The target was a GIY-YIG nuclease family protein from Spongiibacteraceae, possibly a single domain of it: MTTDTRPWWVYVLLCRDGRTYTGMALNVEARYEAHLSGRGSLFTRINKPVCIVGARQFNTRTEAHREELALKKAGRYWVRRWCRTNPYTQLSSS

The starting nanobody, numbered sequentially along its chain, was: QVQLVESGGGLVQPGGRLRLSCAASGFTFRRAEMQWYRQSPGTERELVAAIGGNGGYTDYGDSVKGRFTISRDNAKTTVYLEMNSLKPEDTATYYCSARDLFGRYWGRGTQVTVSS

Predicted structure:
């Protein structure tokens, strides 16, 4: 089995009801657009995403998945802190 | 300190139009859902319109859909509500609201009165 060397990201969305959604993707902006159009998940179809609030890149898919699971189990305070230490800055100024 | 300052309210005849503005400061504007609420005496506040951080979605209350338009200018940190075909039932105090990762914030409101 070939090792996946692609740069996996863990990301966090703020949703309309004030809750957060955690996911992983190779391209966070493309995945965000899928969420906006209702093709991302049932959660974000019901609770439209407001913006990307945090993201962190990992060396391996396994490491990203481990962090994703940890964030999904974490309480609101830890998720907010994670987003402060891993802020998402939009690519390019357009 | 978060501030939301509404302007543009007033008295208008039925069928008229108004444009409300809400100048925002003290938070990362592009990372907040911006909203307009309204309230008449003796009623609970109701959502009028909402817009996502980069304008990726809008949502409207059923009673205003097709007549009102929400928009935002992230460079000016300002949200707008264009109100057309106004009815006496639209008479209320209109409040700007923001929700971000850390909380929810409210303006002081601006009065809109629609009367013949």
């Amino acid at each position: 089995m070939t090792t996946d060397t692609r740069p996996w990201w863990v990301y966090v969305l703020l949703c309309r009801d004030g809750r957060t959604y955690t996911g992983m993707a190779l391209n966070v902006e493309a995945r965000y657009e899928a969420h906006l159009s209702g093709r991302g998940s049932l959660f974000t179809r019901i609770n439209k995403p407001v913006c990307i609030v945090g993201a962190r890149q990992f060396n391996t898919r396994t490491e990203a998945h481990r962090e994703e699971l940890a964030l999904k189990k974490a309480g609101r305070y830890w998720v907010r802190r994670w987003c402060r230490t891993n802020p998402y800055t939009q690519l390019s100024s357009s | 300190q978060v501030q939301l300052v509404e302007s543009g309210g007033g008295l208008v005849q039925p069928g008229g139009r108004l444009r409300l503005s809400c100048a925002a400061s003290g938070f990362t504007f592009r990372r907040a859902e911006m909203q307009w609420y309204r309230q008449s005496p003796g009623t609970e506040r109701e959502l009028v319109a909402a817009i996502g951080g980069n304008g990726g979605y809008t949502d409207y209350g059923d009673s205003v859909k097709g007549r009102f338009t929400i928009s935002r200018d992230n460079a000016k940190t300002t949200v707008y509500l264009e109100m057309n075909s106004l009815k006496p039932e639209d008479t209320a105090t209109y409040y700007c609201s923001a929700r971000d990762l850390f909380g929810r914030y409210w303006g002081r409101g601006t009065q809109v009165t629609v009367s013949s």

None of these binders was made or assayed, so every structure and outcome is a prediction.

## Trial 1: G52R and R99N

We begin with G52R in the binder's CDR2 and R99N in its CDR3. G52 had only grazed target V50, while R99 had brushed target L14, R16 and G18.

The pair was predicted to be very harmful. No reliable binding arrangement emerged, so there were no new contacts to inspect. Perhaps arginine needed more room than the glycine site offered, although either replacement could have been responsible.

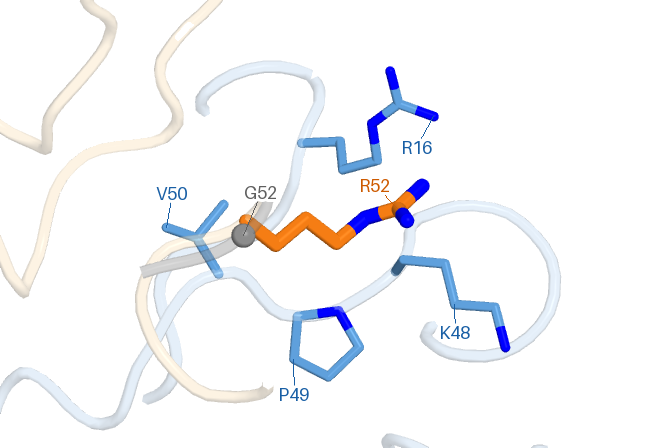
G52R near target R16, K48, P49 and V50, with the variant laid onto the earlier pose (old side chain gray, new one orange, target residues blue). These views use one predicted model apiece and draw its polar contacts as dashes; the text goes by what most predictions agree on, which may be fewer bonds.

## Trial 2: R31N and E33G

Back on the starting sequence, R31N and E33G shortened two CDR1 residues. Binder R31 had rested against target C51 and hydrogen-bonded to the backbone of target Y88. Binder E33 had lain against target R16 and V50, forming a salt bridge with the arginine.

Predicted binding was reduced. Both new residues made only glancing contact, although binder N54 and R99 gained hydrogen bonds to the target backbone at I52 and R16, respectively. The shorter residues probably lacked the reach to hold CDR1 against this surface.

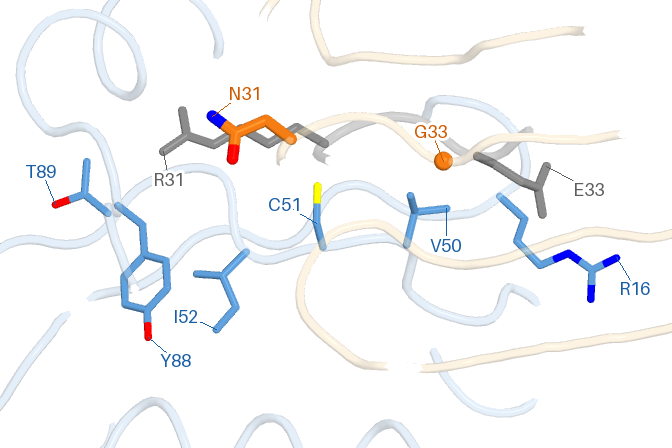
R31N and E33G with target R16, V50, C51 and Y88.

## Trial 3: A32F and G52S

Next came A32F in CDR1 and G52S in CDR2, replacing two small binder residues that had each skimmed target V50.

These were expected to hurt badly, and the nanobody could not be placed with confidence. A bulky ring may have crowded CDR1, or CDR2 may have needed glycine's small size and backbone freedom.

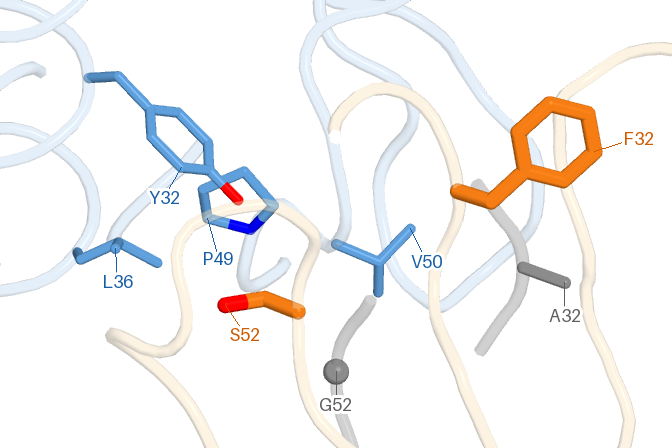
A32F and G52S with target Y32, L36, P49 and V50.

## Trial 4: R31T and F102W

R31T removed the binder arginine that reached target C51 and Y88, while F102W enlarged the CDR3 ring lying against target R84.

Predicted affinity decreased. Tryptophan kept the contact with R84, but threonine only brushed target C51, I52 and V53. Binder N54 settled against target C51 and I52, hydrogen-bonding to the latter's backbone. As in trial 2, a short residue at position 31 lost the bond to target Y88, a plausible part of the cost.

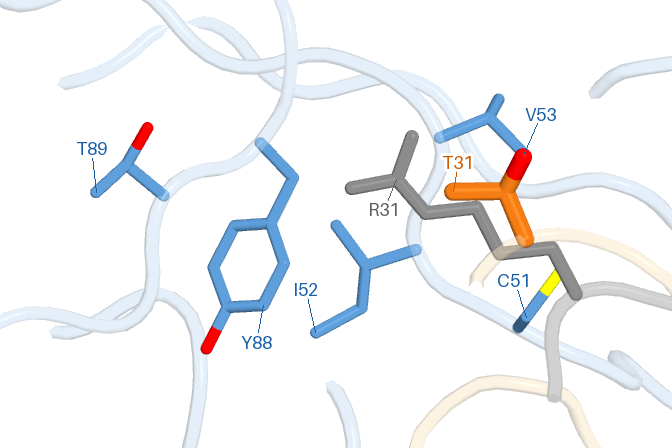
R31T with target C51, I52, V53 and Y88.

## Trial 5: A50L and G53L

Now consider two leucines in CDR2, A50L and G53L. Binder A50 had scarcely reached target R16, and binder G53 had shared a backbone-to-backbone hydrogen bond with target V50.

The combination was predicted to be severely damaging, with no dependable model of the complex. Backbones must approach closely to pair, so added bulk may have disturbed the fit of this loop.

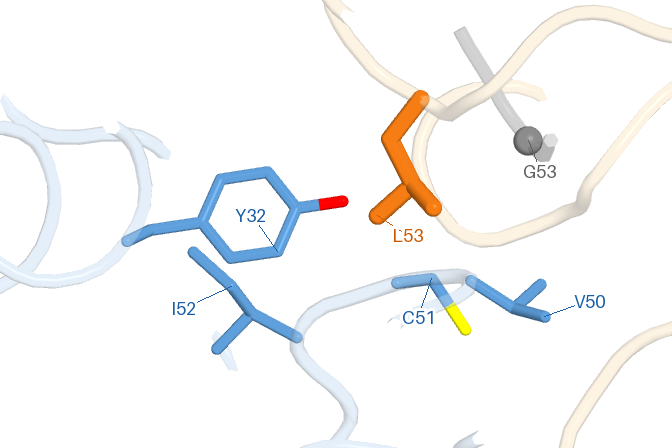
G53L with target Y32, V50, C51 and I52.

## Trial 6: R31Q and G56R

Still on the starting sequence, R31Q put a neutral amide where binder arginine had met target C51 and Y88. G56R replaced a CDR2 glycine that had lightly touched target L36.

Predicted binding was improved, and this design became the parent sequence. Binder Q31 kept the bond to the Y88 backbone and leaned on target V53, while binder R56 formed a salt bridge with target E33. Nearby, binder N54 met target Y32, and binder Y57 added contact with target L36 and a hydrogen bond to target R16. Binder L101 slipped off target V53. The new charge pair is an attractive explanation, though neither replacement was tried alone.

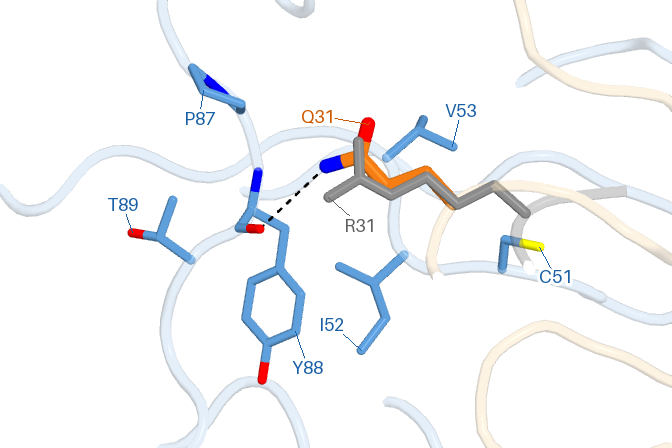
R31Q with target C51, V53, P87 and Y88.

## Trial 7: R56Y and F102D

R56Y replaced the binder arginine paired with target E33. F102D put a short acid where the CDR3 ring had rested on target R80 and R84.

Together they were expected to hurt. Binder Y56 lay against target E29 and Y32, hydrogen-bonding to E29, and binder D102 made a salt bridge with target R84. Notice that one salt bridge was traded for another. The new, probably exposed pair may not have repaid the loss of both the old one and the ring's broad contact.

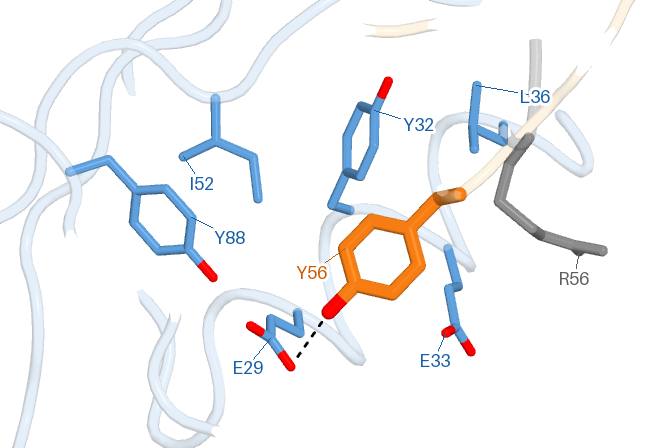
R56Y with target E29, Y32, E33 and L36.

## Trial 8: Y57F and R99P

Y57F removed the hydroxyl from a CDR2 tyrosine that hydrogen-bonded to target R16 and lay against R16, L36, K48 and V50. R99P replaced a binder arginine loosely touching target L14 and the R16 to G18 stretch.

Predicted affinity decreased. The pose shifted, leaving binder F57 against only target R16 and K48, and binder P99 against target V50 and C51. Binder Q31 found other partners but lost its bond to target Y88, and binder G53 lost its bond to target V50. Either the missing hydroxyl or proline's rigid backbone could have moved the interface.

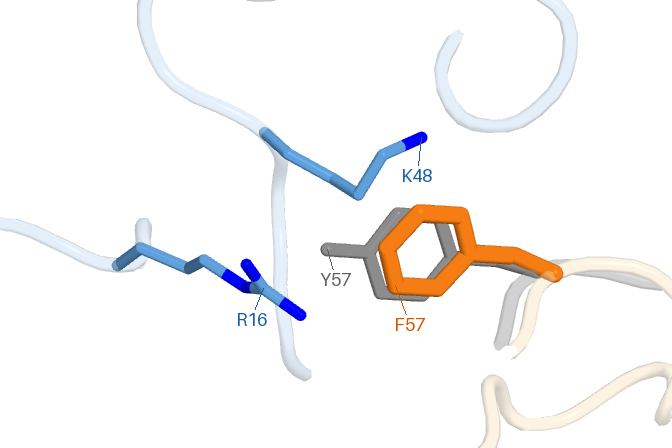
Y57F with target R16 and K48, the old binder laid onto the new pose.

## Trial 9: L101W and F102D

Both replacements here, L101W and F102D, were in CDR3. The leucine had nestled against target R80 and C83, and the phenylalanine against target R80 and R84.

This was predicted to be highly damaging. Binder W101 spread across target L14, T20, V53, V79, R80 and C83, and binder D102 formed a salt bridge with R80. Yet binder Q31 lost its bond to target Y88, and binder R56 no longer lay snugly against target E33. The larger ring may have displaced the rest of the binder, and losing phenylalanine may have added to the cost.

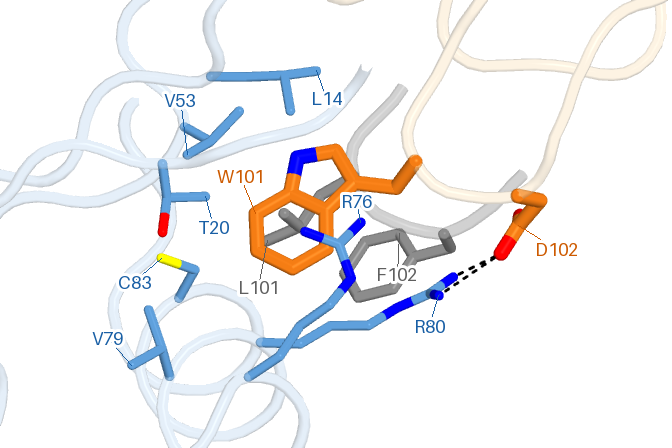
L101W and F102D with target L14, T20, V53, V79, R80 and C83.

## Trial 10: R56L and L101K

R56L removed the binder's charge partner for target E33, and L101K added a charge where leucine had met target R80 and C83.

Predicted binding was sharply reduced, and no trustworthy pose was found. Chemistry suggests two problems: leucine cannot form a salt bridge, and lysine would bring positive charge to a partly nonpolar patch bordered by arginines.

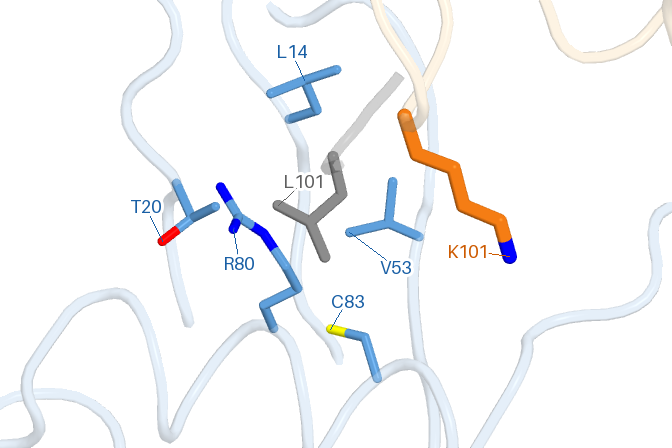
L101K with target L14, T20, V53, R80 and C83.

## Trial 11: E33Y and R99F

E33Y and R99F exchanged two binder charges for aromatic rings. The glutamate had contacted target V50 and formed a salt bridge with target R16, while the arginine had only skimmed target L14, R16, D17 and G18.

The pair was predicted to be advantageous, and both joined the parent sequence. Binder Y33 lay against target R16 and V50, binder F99 covered target G18, and binder L101 regained target V53. Target R16 lost its salt bridges to binder positions 33 and 59, along with its packing against binder Y57, so those charge pairs appeared dispensable. Flat rings may have fitted this surface better, since a glycine leaves the backbone accessible, but their separate contributions remained unknown.

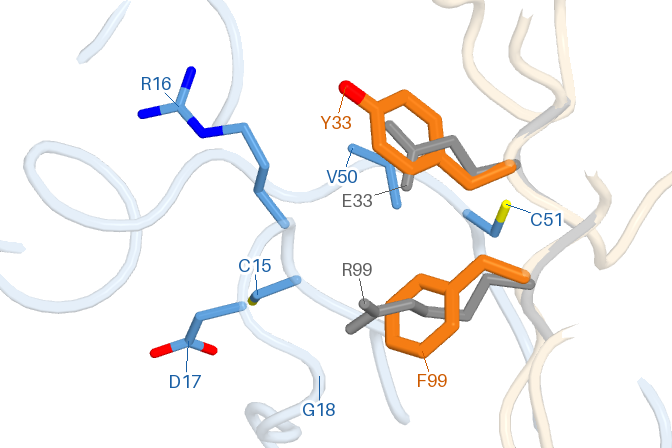
E33Y and R99F with target R16, D17, G18 and V50.

## Trial 12: A32Y and Y57F

A32Y enlarged a binder alanine that just reached target C51. Y57F again removed the binder hydroxyl at the position that hydrogen-bonded to target R16.

Predicted affinity decreased steeply. The new CDR1 tyrosine still only grazed C51. Binder F57 stayed against target L36, K48 and V50 without the hydrogen bond, and binder Y33 also came away from target R16. A looser hold on that arginine, or crowding within CDR1, could account for the result.

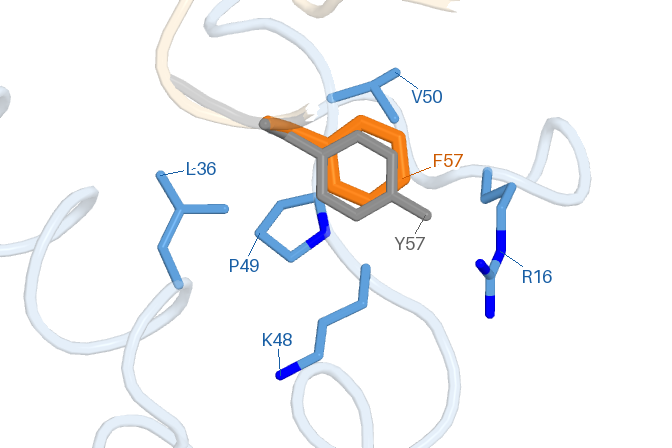
Y57F with target R16, L36, K48 and V50.

## Trial 13: G52Y and G53D

G52Y and G53D replaced neighboring CDR2 glycines, the first having brushed target V50 and the second having paired with its backbone.

They were predicted to be very harmful. Binder Y52 contacted target L36 and V50 and hydrogen-bonded to target R16. Binder D53 kept the backbone pairing and added hydrogen bonds to target Y32 and the I52 backbone. However, binder Y33 and Y57 lost their hold on target R16, and binder R56 lost its packing against target E33. The new side chains seem to have gained contacts at their neighbors' expense.

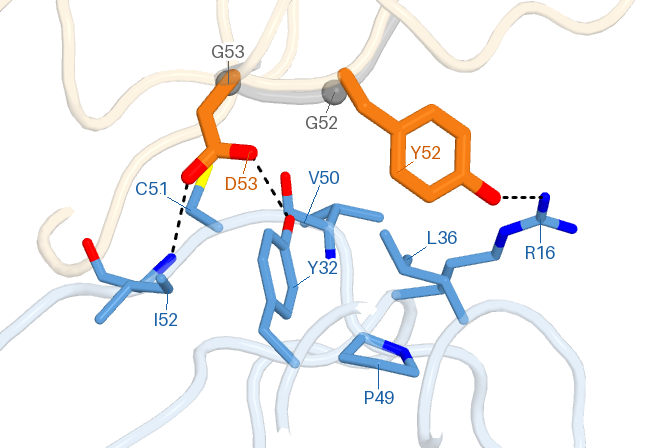
G52Y and G53D with target R16, Y32, L36, V50 and I52.

## Trial 14: N54K and Y57A

Staying in CDR2, N54K replaced an asparagine hovering near target E29, Y32 and E33. Y57A removed the tyrosine that spanned target L36, K48 and V50 and bonded to target R16.

Predicted binding was greatly reduced. Binder K54 gained a salt bridge with target E29 and rested on target Y32, but alanine hardly reached the tyrosine's former partners. Binder R56 also shifted its packing from target E33 to L36. Losing the aromatic ring was probably the larger cost.

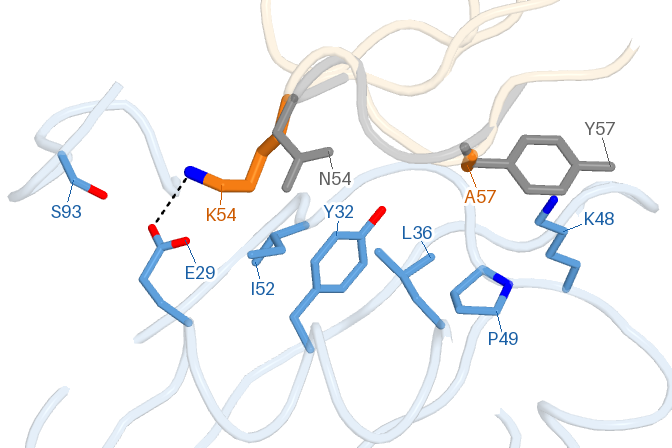
N54K and Y57A with target E29, Y32, L36, K48 and P49.

## Trial 15: G53A and N54M

G53A added just a methyl group to the binder residue paired with target V50. N54M put a nonpolar chain where asparagine had lightly touched target E29, Y32 and E33.

These replacements were expected to hurt. Binder A53 kept the backbone bond and met target C51, binder M54 lay against target Y32 and I52, and binder Q31 came off target V53. The contacts did not clearly explain the outcome, though the loop may have favored glycine's flexibility.

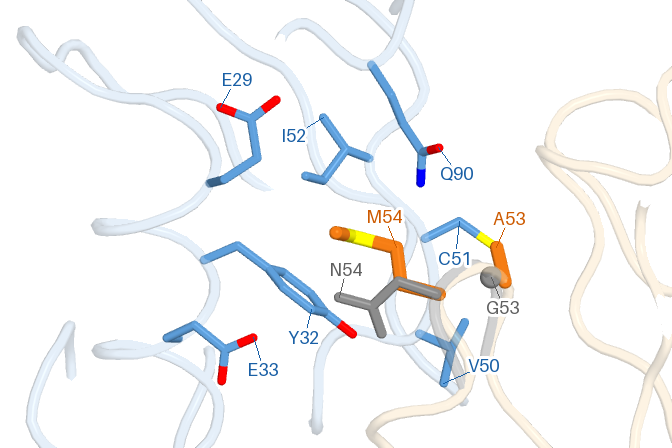
G53A and N54M with target Y32, V50, C51 and I52.

## Trial 16: Q31K and G53H

Q31K replaced the binder glutamine that touched target V53 and bonded to the Y88 backbone. G53H placed a ring at the binder's backbone pairing with target V50.

The result was predicted to be harmful. Binder K31 stayed against target V53 but bonded to its backbone instead of Y88's. Binder H53 kept the pairing and added contacts with target Y32, C51 and I52. Losing the Y88 bond, the glycine, or both probably outweighed those additions.

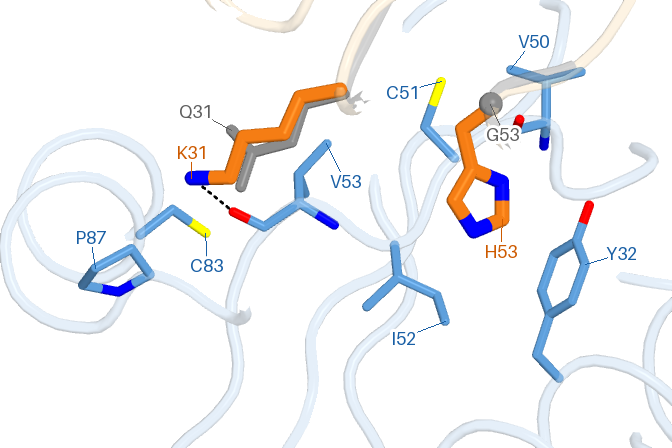
Q31K and G53H with target Y32, V50, C51, I52 and V53.

## What the predictions favored

The best design was that of trial 11, carrying R31Q, E33Y, G56R and R99F. Its interface was modelled with confidence, and its predicted binding was greatly improved over the start.

Its sequence was: QVQLVESGGGLVQPGGRLRLSCAASGFTFRQAYMQWYRQSPGTERELVAAIGGNGRYTDYGDSVKGRFTISRDNAKTTVYLEMNSLKPEDTATYYCSAFDLFGRYWGRGTQVTVSS

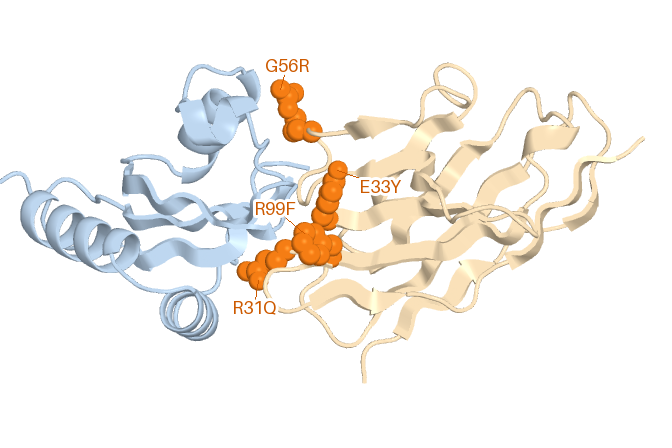
The whole final complex, with the target pale blue, the binder pale orange and side chains that differ from the start as orange spheres.

So what did this target want? Replacements always came in pairs, so the lessons for single positions are inferences. In CDR1, the predictions favored glutamine at 31, able to reach the backbone of target Y88, and tyrosine at 33 against target R16 and V50. In CDR2, they favored glycine at 53 for backbone pairing with target V50, arginine at 56 opposite target E33, and tyrosine at 57, with its ring on target L36, K48 and V50 and its hydroxyl available to target R16.

In CDR3, they favored nonpolar side chains: phenylalanine at 99 over target G18, leucine at 101 among target V53, R80 and C83, and phenylalanine at 102 along target R80 and R84.

They disfavored designs that enlarged binder positions 32, 52 or 53, put a short side chain at 31, stripped the hydroxyl or ring from 57, or placed tryptophan or a charge at 101 or 102. Above all, they favored keeping this set of interactions together, since extra contacts and new salt bridges repeatedly failed to make up for disturbing it.